User: The target is a STAS domain-containing protein from Planctomycetota: MFTRTKQGAVDVIAGTDPLNVDYVDDAAGVIDDCLSSGPARIVVDMRQIPLLDSAGLELLLSLHDRCVERGGMLHLAGPSPLCRDILEVTGVISHFDVFSDPVDAAGSFAQ

The starting design is a nanobody of 113 residues: QVQLQESGGGLVQPGGSLRLSCAASGTIFAYGVNGWYRQAPGKERELVASILGRDLTNYAESVEGRFTISRDNVKNTLYLQMNSLKPEDTAMYYCRDVYTQSWGQGTQVTVSS

How does it sit on the target?

Reply: It covers a mostly helical patch. The nanobody's V33, L47, S50 and V98 gather around target V89, while its Y99 reaches target L51 and I86, and its R96 and Q101 meet target D85. Numbering runs sequentially along each chain, without an antibody scheme. Every structure and outcome here is computed, and none is confirmed by experiment.

User: The first candidate changes N to F at position 58, in CDR2. The asparagine hydrogen-bonds to the backbone of target V89 and rests against T90. Report the expected binding relative to the starting design.

Reply: Likely impaired. No reliable pose emerges, so the start remains the parent sequence, the one that further edits build on. Phenylalanine's side chain cannot donate that hydrogen bond, which probably explains the loss.

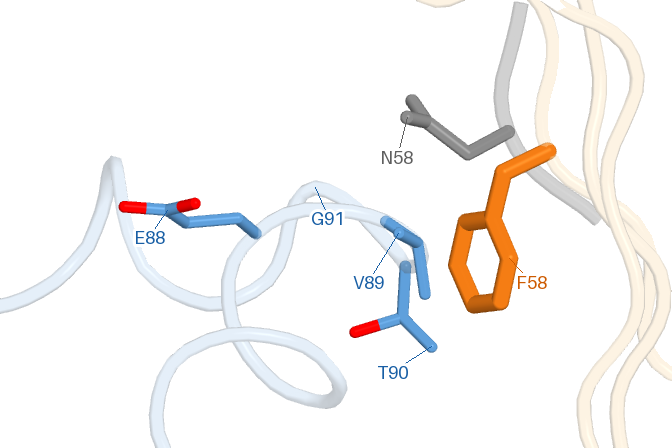
N to F at position 58 beside target V89 and T90, with the old side chain gray, the new one orange and target residues blue. Only one of the repeated predictions is pictured each time, with dashes for its possible hydrogen bonds; a bond that most other predictions lack is treated as absent in the text.

User: Next come S to N at position 50, Y to S at 99 and Q to F at 101. S50 hydrogen-bonds to the target's V89 backbone and Q101 to its D85. Y99 touches its L51 and I86 and bonds to its L52 backbone. What is the predicted effect?

Reply: Binding weakens sharply, and the nanobody has no dependable placement. Each edit disturbs a hydrogen bond, so none can be singled out.

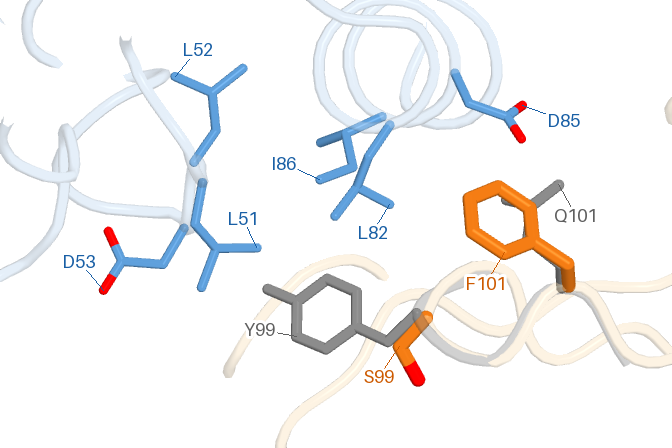
Y to S at position 99 and Q to F at 101, overlaid on the parent's pose near target L51, D85 and I86.

User: In CDR3, R96 forms a salt bridge with target D85. Is R to G at position 96 predicted to give a stronger binder?

Reply: No, a much weaker one, with an uncertain pose. Glycine removes both the charge and the long side chain, which suggests the salt bridge is an anchor.

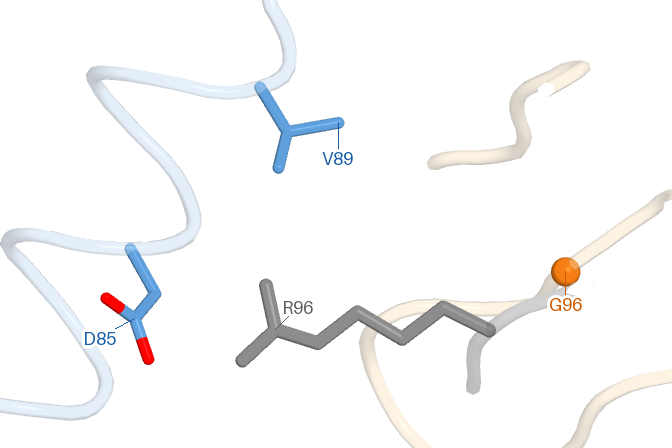
R to G at position 96, with target D85 and V89.

User: Take R to M at position 96, V to A at 98 and Y to N at 99. The old residues contact target D85, V89 and the L51 region, respectively. Report the expected outcome.

Reply: Likely far below the parent sequence, with no convincing pose. Methionine is uncharged and the other replacements offer less nonpolar surface, so any of them could contribute.

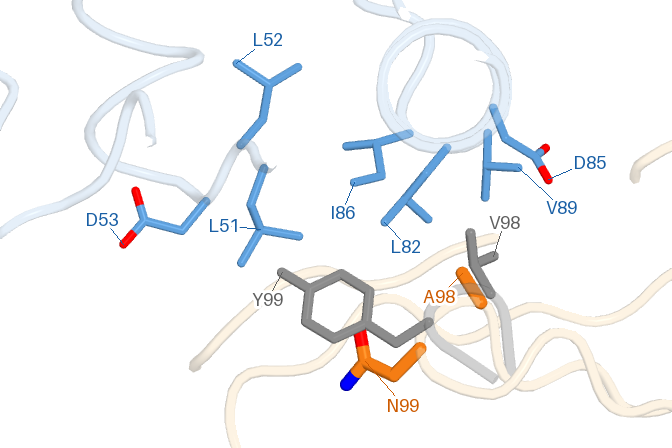
Y to N at position 99 and V to A at 98, overlaid on the parent's pose near target L51, I86 and V89.

User: In CDR1, V33 lies against target I86 and V89. What does V to L at position 33 do?

Reply: It strengthens predicted binding and joins the parent sequence. Leucine keeps those contacts and also reaches target T90. Its extra length probably fills this largely nonpolar hollow better.

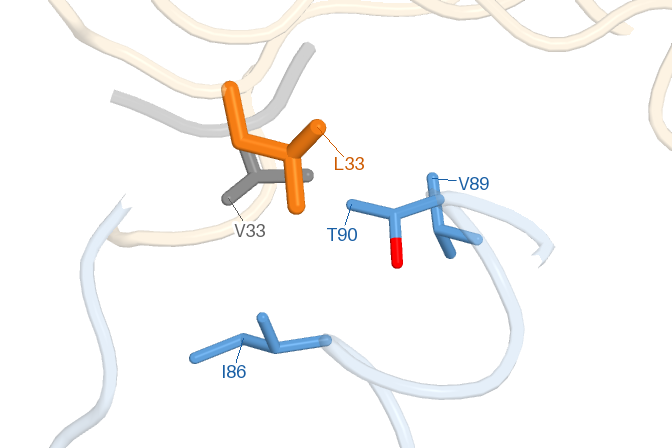
V to L at position 33, with target I86, V89 and T90.

User: Now L to I at position 33, L to F at 52 and Y to F at 99. L33 touches target I86, V89 and T90, the nanobody's L52 touches target S54 and T90, and Y99 holds the L51 region. Is this predicted to be stronger?

Reply: No, weaker. I33 only grazes the target, and F52 lies against target L57, T90 and V92. F99 keeps target L51 but loses I86 and the hydrogen bond, as expected without a hydroxyl. The backbones of nanobody Y31 and G53 gain bonds to target S54, and nanobody N58 meets G91, but these apparently fail to offset the looser fit.

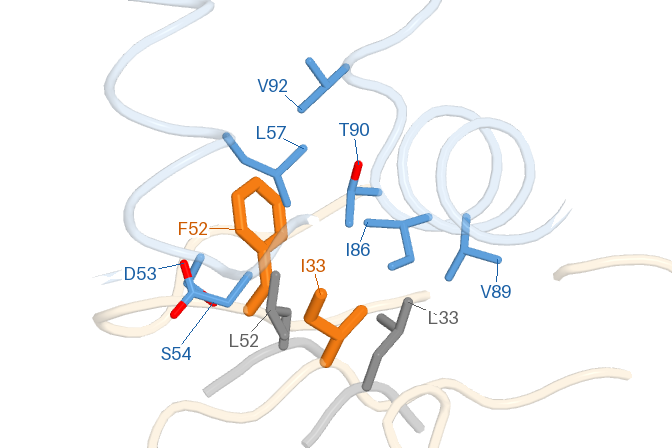
L to F at position 52 and L to I at 33, with target S54, L57, I86 and T90.

User: D55 in CDR2 has no lasting contact with the target. Report the expected outcome of D to N at position 55.

Reply: Likely comparable to the parent sequence, which keeps D55. Asparagine makes no lasting contact either, so the charge seems to matter little here.

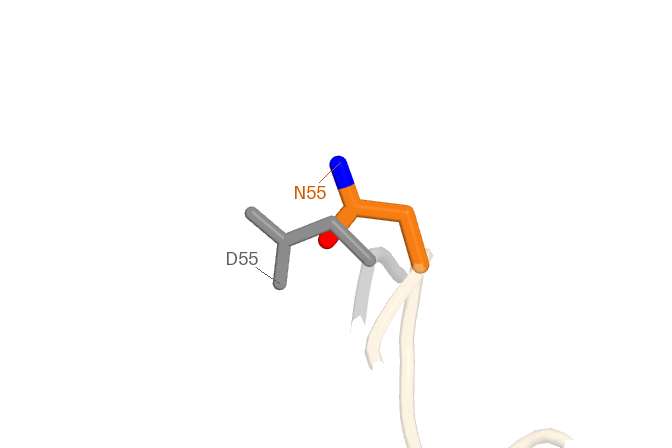
D to N at position 55, with no target residue close enough to draw.

User: The nanobody's L52 sits against target S54 and T90. What does L to I at position 52 do?

Reply: It strengthens modelled binding and is carried forward. Isoleucine keeps those partners and adds target D53. The two side chains are the same size, so branching nearer the backbone probably suits this surface.

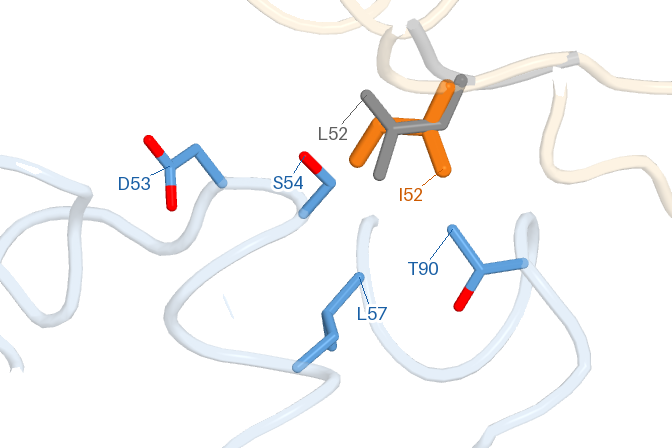
L to I at position 52, with target D53, S54 and T90.

User: L33 nestles against target I86, V89 and T90. Is L to G at position 33 expected to bind more strongly?

Reply: No, far more weakly, and the pose is unresolved. Glycine presumably leaves a cavity at the center of the interface.

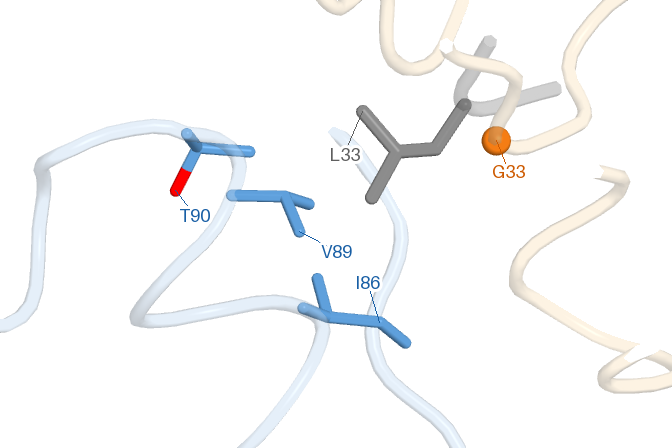
L to G at position 33, with target I86, V89 and T90.

User: Consider L to W at position 56, N to S at 58 and R to I at 96. L56 brushes target E58, the nanobody's N58 bonds to the target's V89 backbone, and R96 pairs with D85. Report the expected outcome.

Reply: Likely much impaired, with no trustworthy placement. Losing the arginine could be enough, given the glycine result there, so this says little about the other edits.

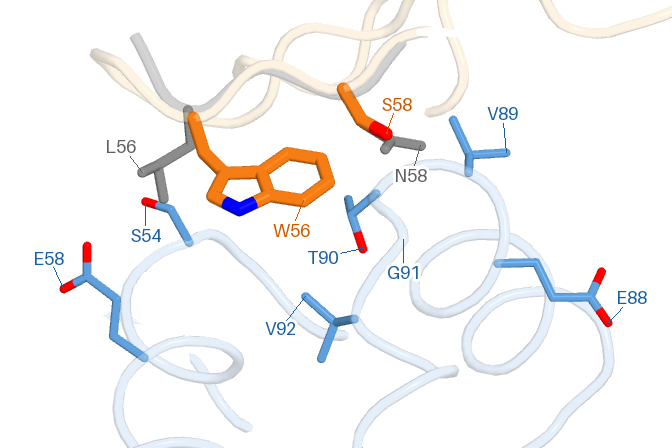
N to S at position 58 and L to W at 56, overlaid on the parent's pose near target E58, V89 and T90.

User: Y99 touches target L51 and I86 and bonds to the target's L52 backbone. What does Y to I at position 99 do on its own?

Reply: It greatly weakens predicted binding. Isoleucine retains only target I86. Being nonpolar seems insufficient here, since tyrosine also offers reach and a hydroxyl.

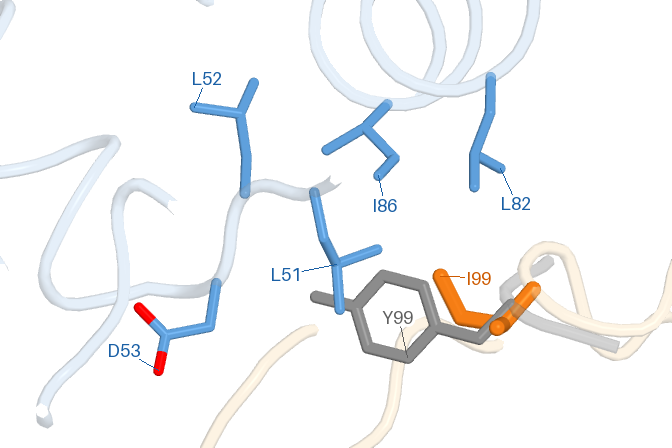
Y to I at position 99, with target L51, L52 and I86.

User: Next are L to R at position 33, I to L at 52 and Y to H at 99. The old residues cover the target's I86 to T90 stretch and its L51 to S54 stretch. Is this a stronger binder in the prediction?

Reply: No, far weaker, and it docks differently. R33 skims target D32, the nanobody's L52 meets target G29, and H99 bonds to D32 and touches L35. Burying arginine in the original nonpolar site would plausibly be costly, though the edits cannot be separated.

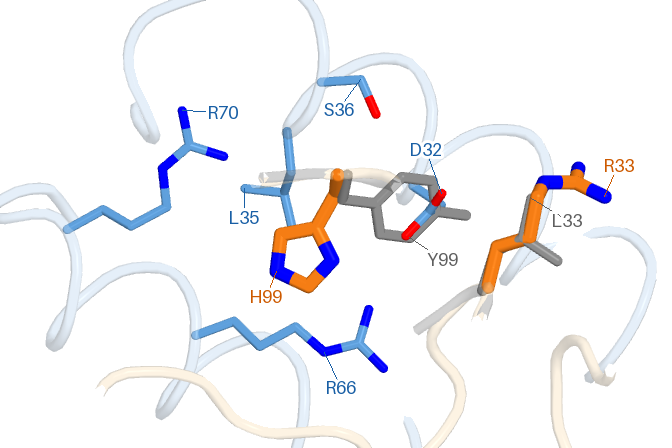
Y to H at position 99 and L to R at 33, with the binders overlaid near target D32 and L35.

User: Try L to Y at position 33, S to Y at 50 and N to D at 58. All the old residues contact target V89, the latter two through hydrogen bonds to its backbone. Report the expected outcome.

Reply: Likely severely impaired, without a credible pose. The rings may crowd V89, and aspartate lacks asparagine's hydrogen bond donor.

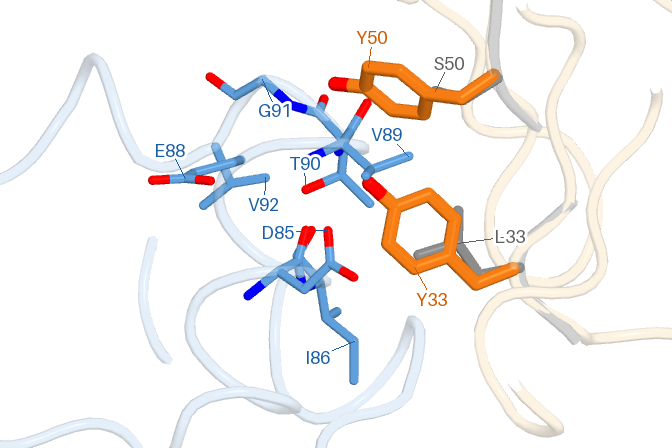
L to Y at position 33 and S to Y at 50, overlaid on the parent's pose near target I86, V89 and T90.

User: What does L to F at position 33 do, where leucine meets target I86, V89 and T90?

Reply: Predicted binding falls steeply, and the placement is uncertain. With glycine also faring badly and leucine beating valine, the space appears to suit a medium-sized side chain rather than a rigid ring.

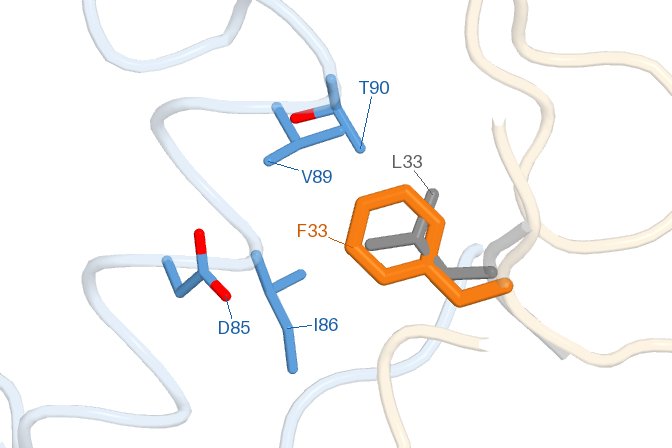
L to F at position 33, with target I86, V89 and T90.

User: Now A to E at position 30, L to I at 56 and T to I at 57. Only L56 has a contact, a faint one with target E58. Is this predicted to be stronger?

Reply: Yes, stronger, and all three edits enter the parent sequence. I56 settles against target S54 and L57, although I52 loses target T90. The nanobody's E30 and I57 stay clear of the target. The new packing is a plausible cause, but no candidate tests it alone.

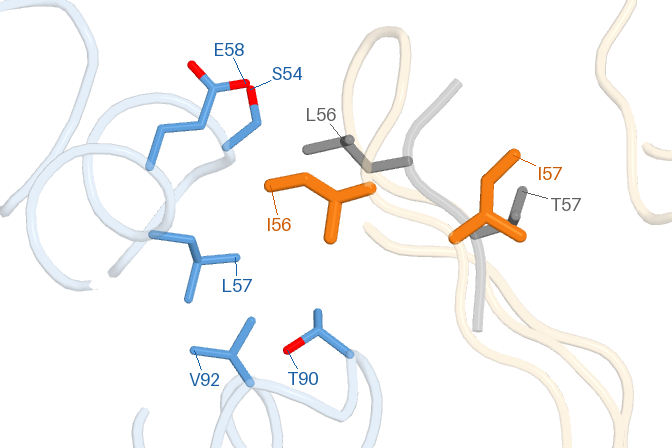
L to I at position 56 and T to I at 57, with target S54, L57 and E58.

User: Take D to I at position 55, N to D at 58 and Y to K at 99. D55 now lies near the like-charged target E58, while the nanobody's N58 and Y99 bond to the target's backbone. Report the expected outcome.

Reply: Likely much worse, with no settled pose. Any relief from charge repulsion is probably outweighed by disturbing those hydrogen bonds and the tyrosine's packing.

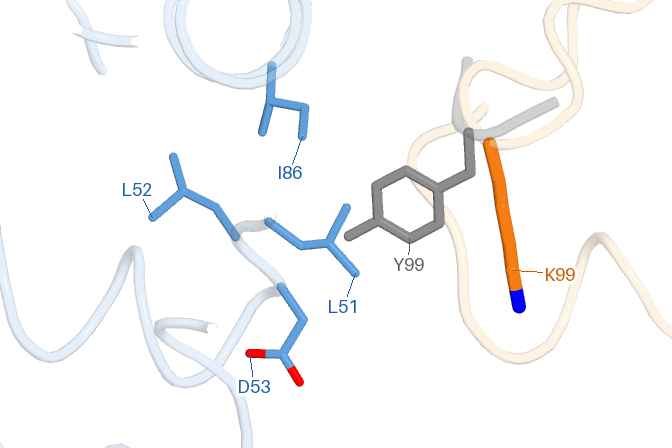
Y to K at position 99, overlaid on the parent's pose near target L51, L52 and I86.

User: S50 touches target V89 and bonds to its backbone. What does S to Y at position 50 do alone?

Reply: It weakens predicted binding drastically and leaves the pose in doubt. Tyrosine also has a hydroxyl, but at the end of a bulky ring that probably cannot fit where serine does.

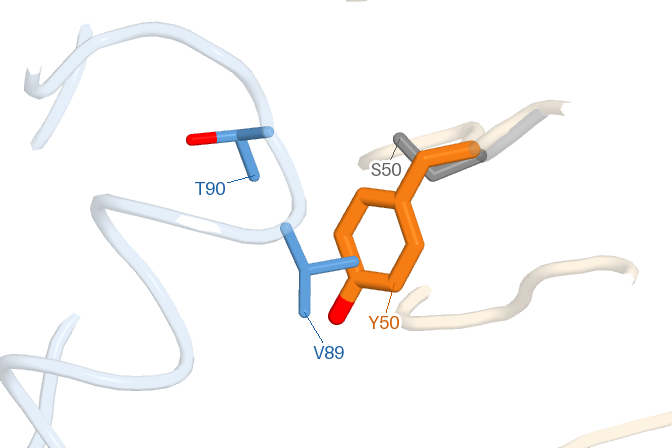
S to Y at position 50, overlaid on the parent's pose near target V89 and T90.

User: Consider G to S at position 32, N to V at 34 and R to E at 54. None of these nanobody residues has a persistent target contact. Is this predicted to be stronger?

Reply: Yes, stronger, and the edits are kept. The new residues make no persistent contact either, though I56 gains target T90. The contacts do not clearly explain the improvement, and a change in loop shape is only a guess.

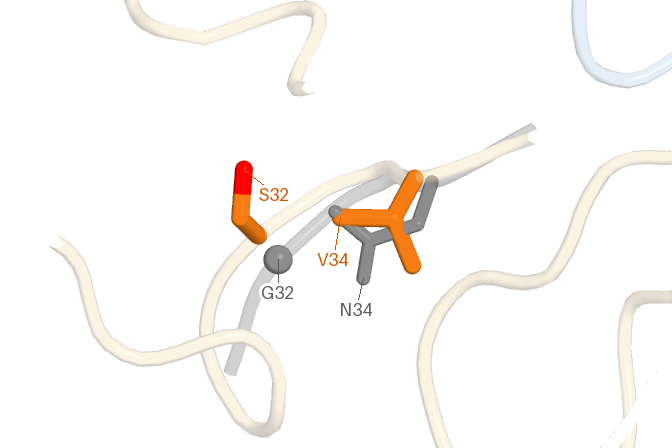
G to S at position 32 and N to V at 34, with no target residue close enough to draw.

User: Which design is best overall?

Reply: That last candidate, which has a confidently modelled interface and is predicted to bind far better than the start. It carries E30, S32, L33, V34, I52, E54, I56 and I57: QVQLQESGGGLVQPGGSLRLSCAASGTIFEYSLVGWYRQAPGKERELVASIIGEDIINYAESVEGRFTISRDNVKNTLYLQMNSLKPEDTAMYYCRDVYTQSWGQGTQVTVSS

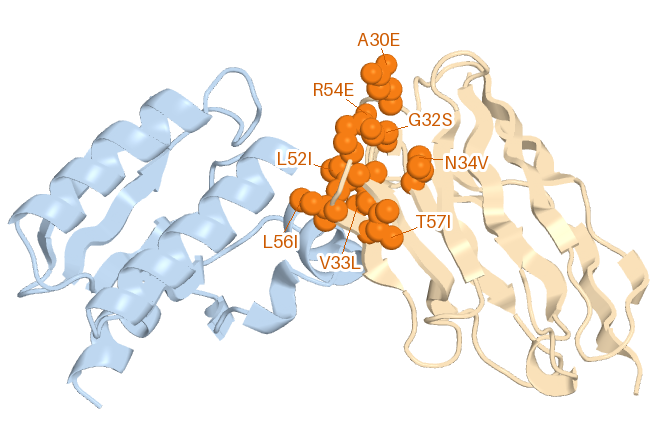
The final complex, with the target pale blue, the binder pale orange and side chains that differ from the start as orange spheres.

User: What does this target want from a binder?

Reply: The predictions favor a close nonpolar fit around target I86, V89 and T90, with leucine at nanobody position 33, supported by L47 and V98. They favor isoleucine at 52 near target D53, S54 and L57, and perhaps at 56, where the evidence comes from combined edits.

Around that core, they favor the nanobody's small, polar S50 and N58 for bonding to the target's V89 backbone, and a positive R96 for target D85, which Q101 also contacts. Tyrosine at 99 supplies both packing against target L51 and I86 and a bond to the target's L52 backbone.

They argue against aromatic rings at positions 33, 50 and 58, glycine at 33, removing the charge at 96, and replacing Y99.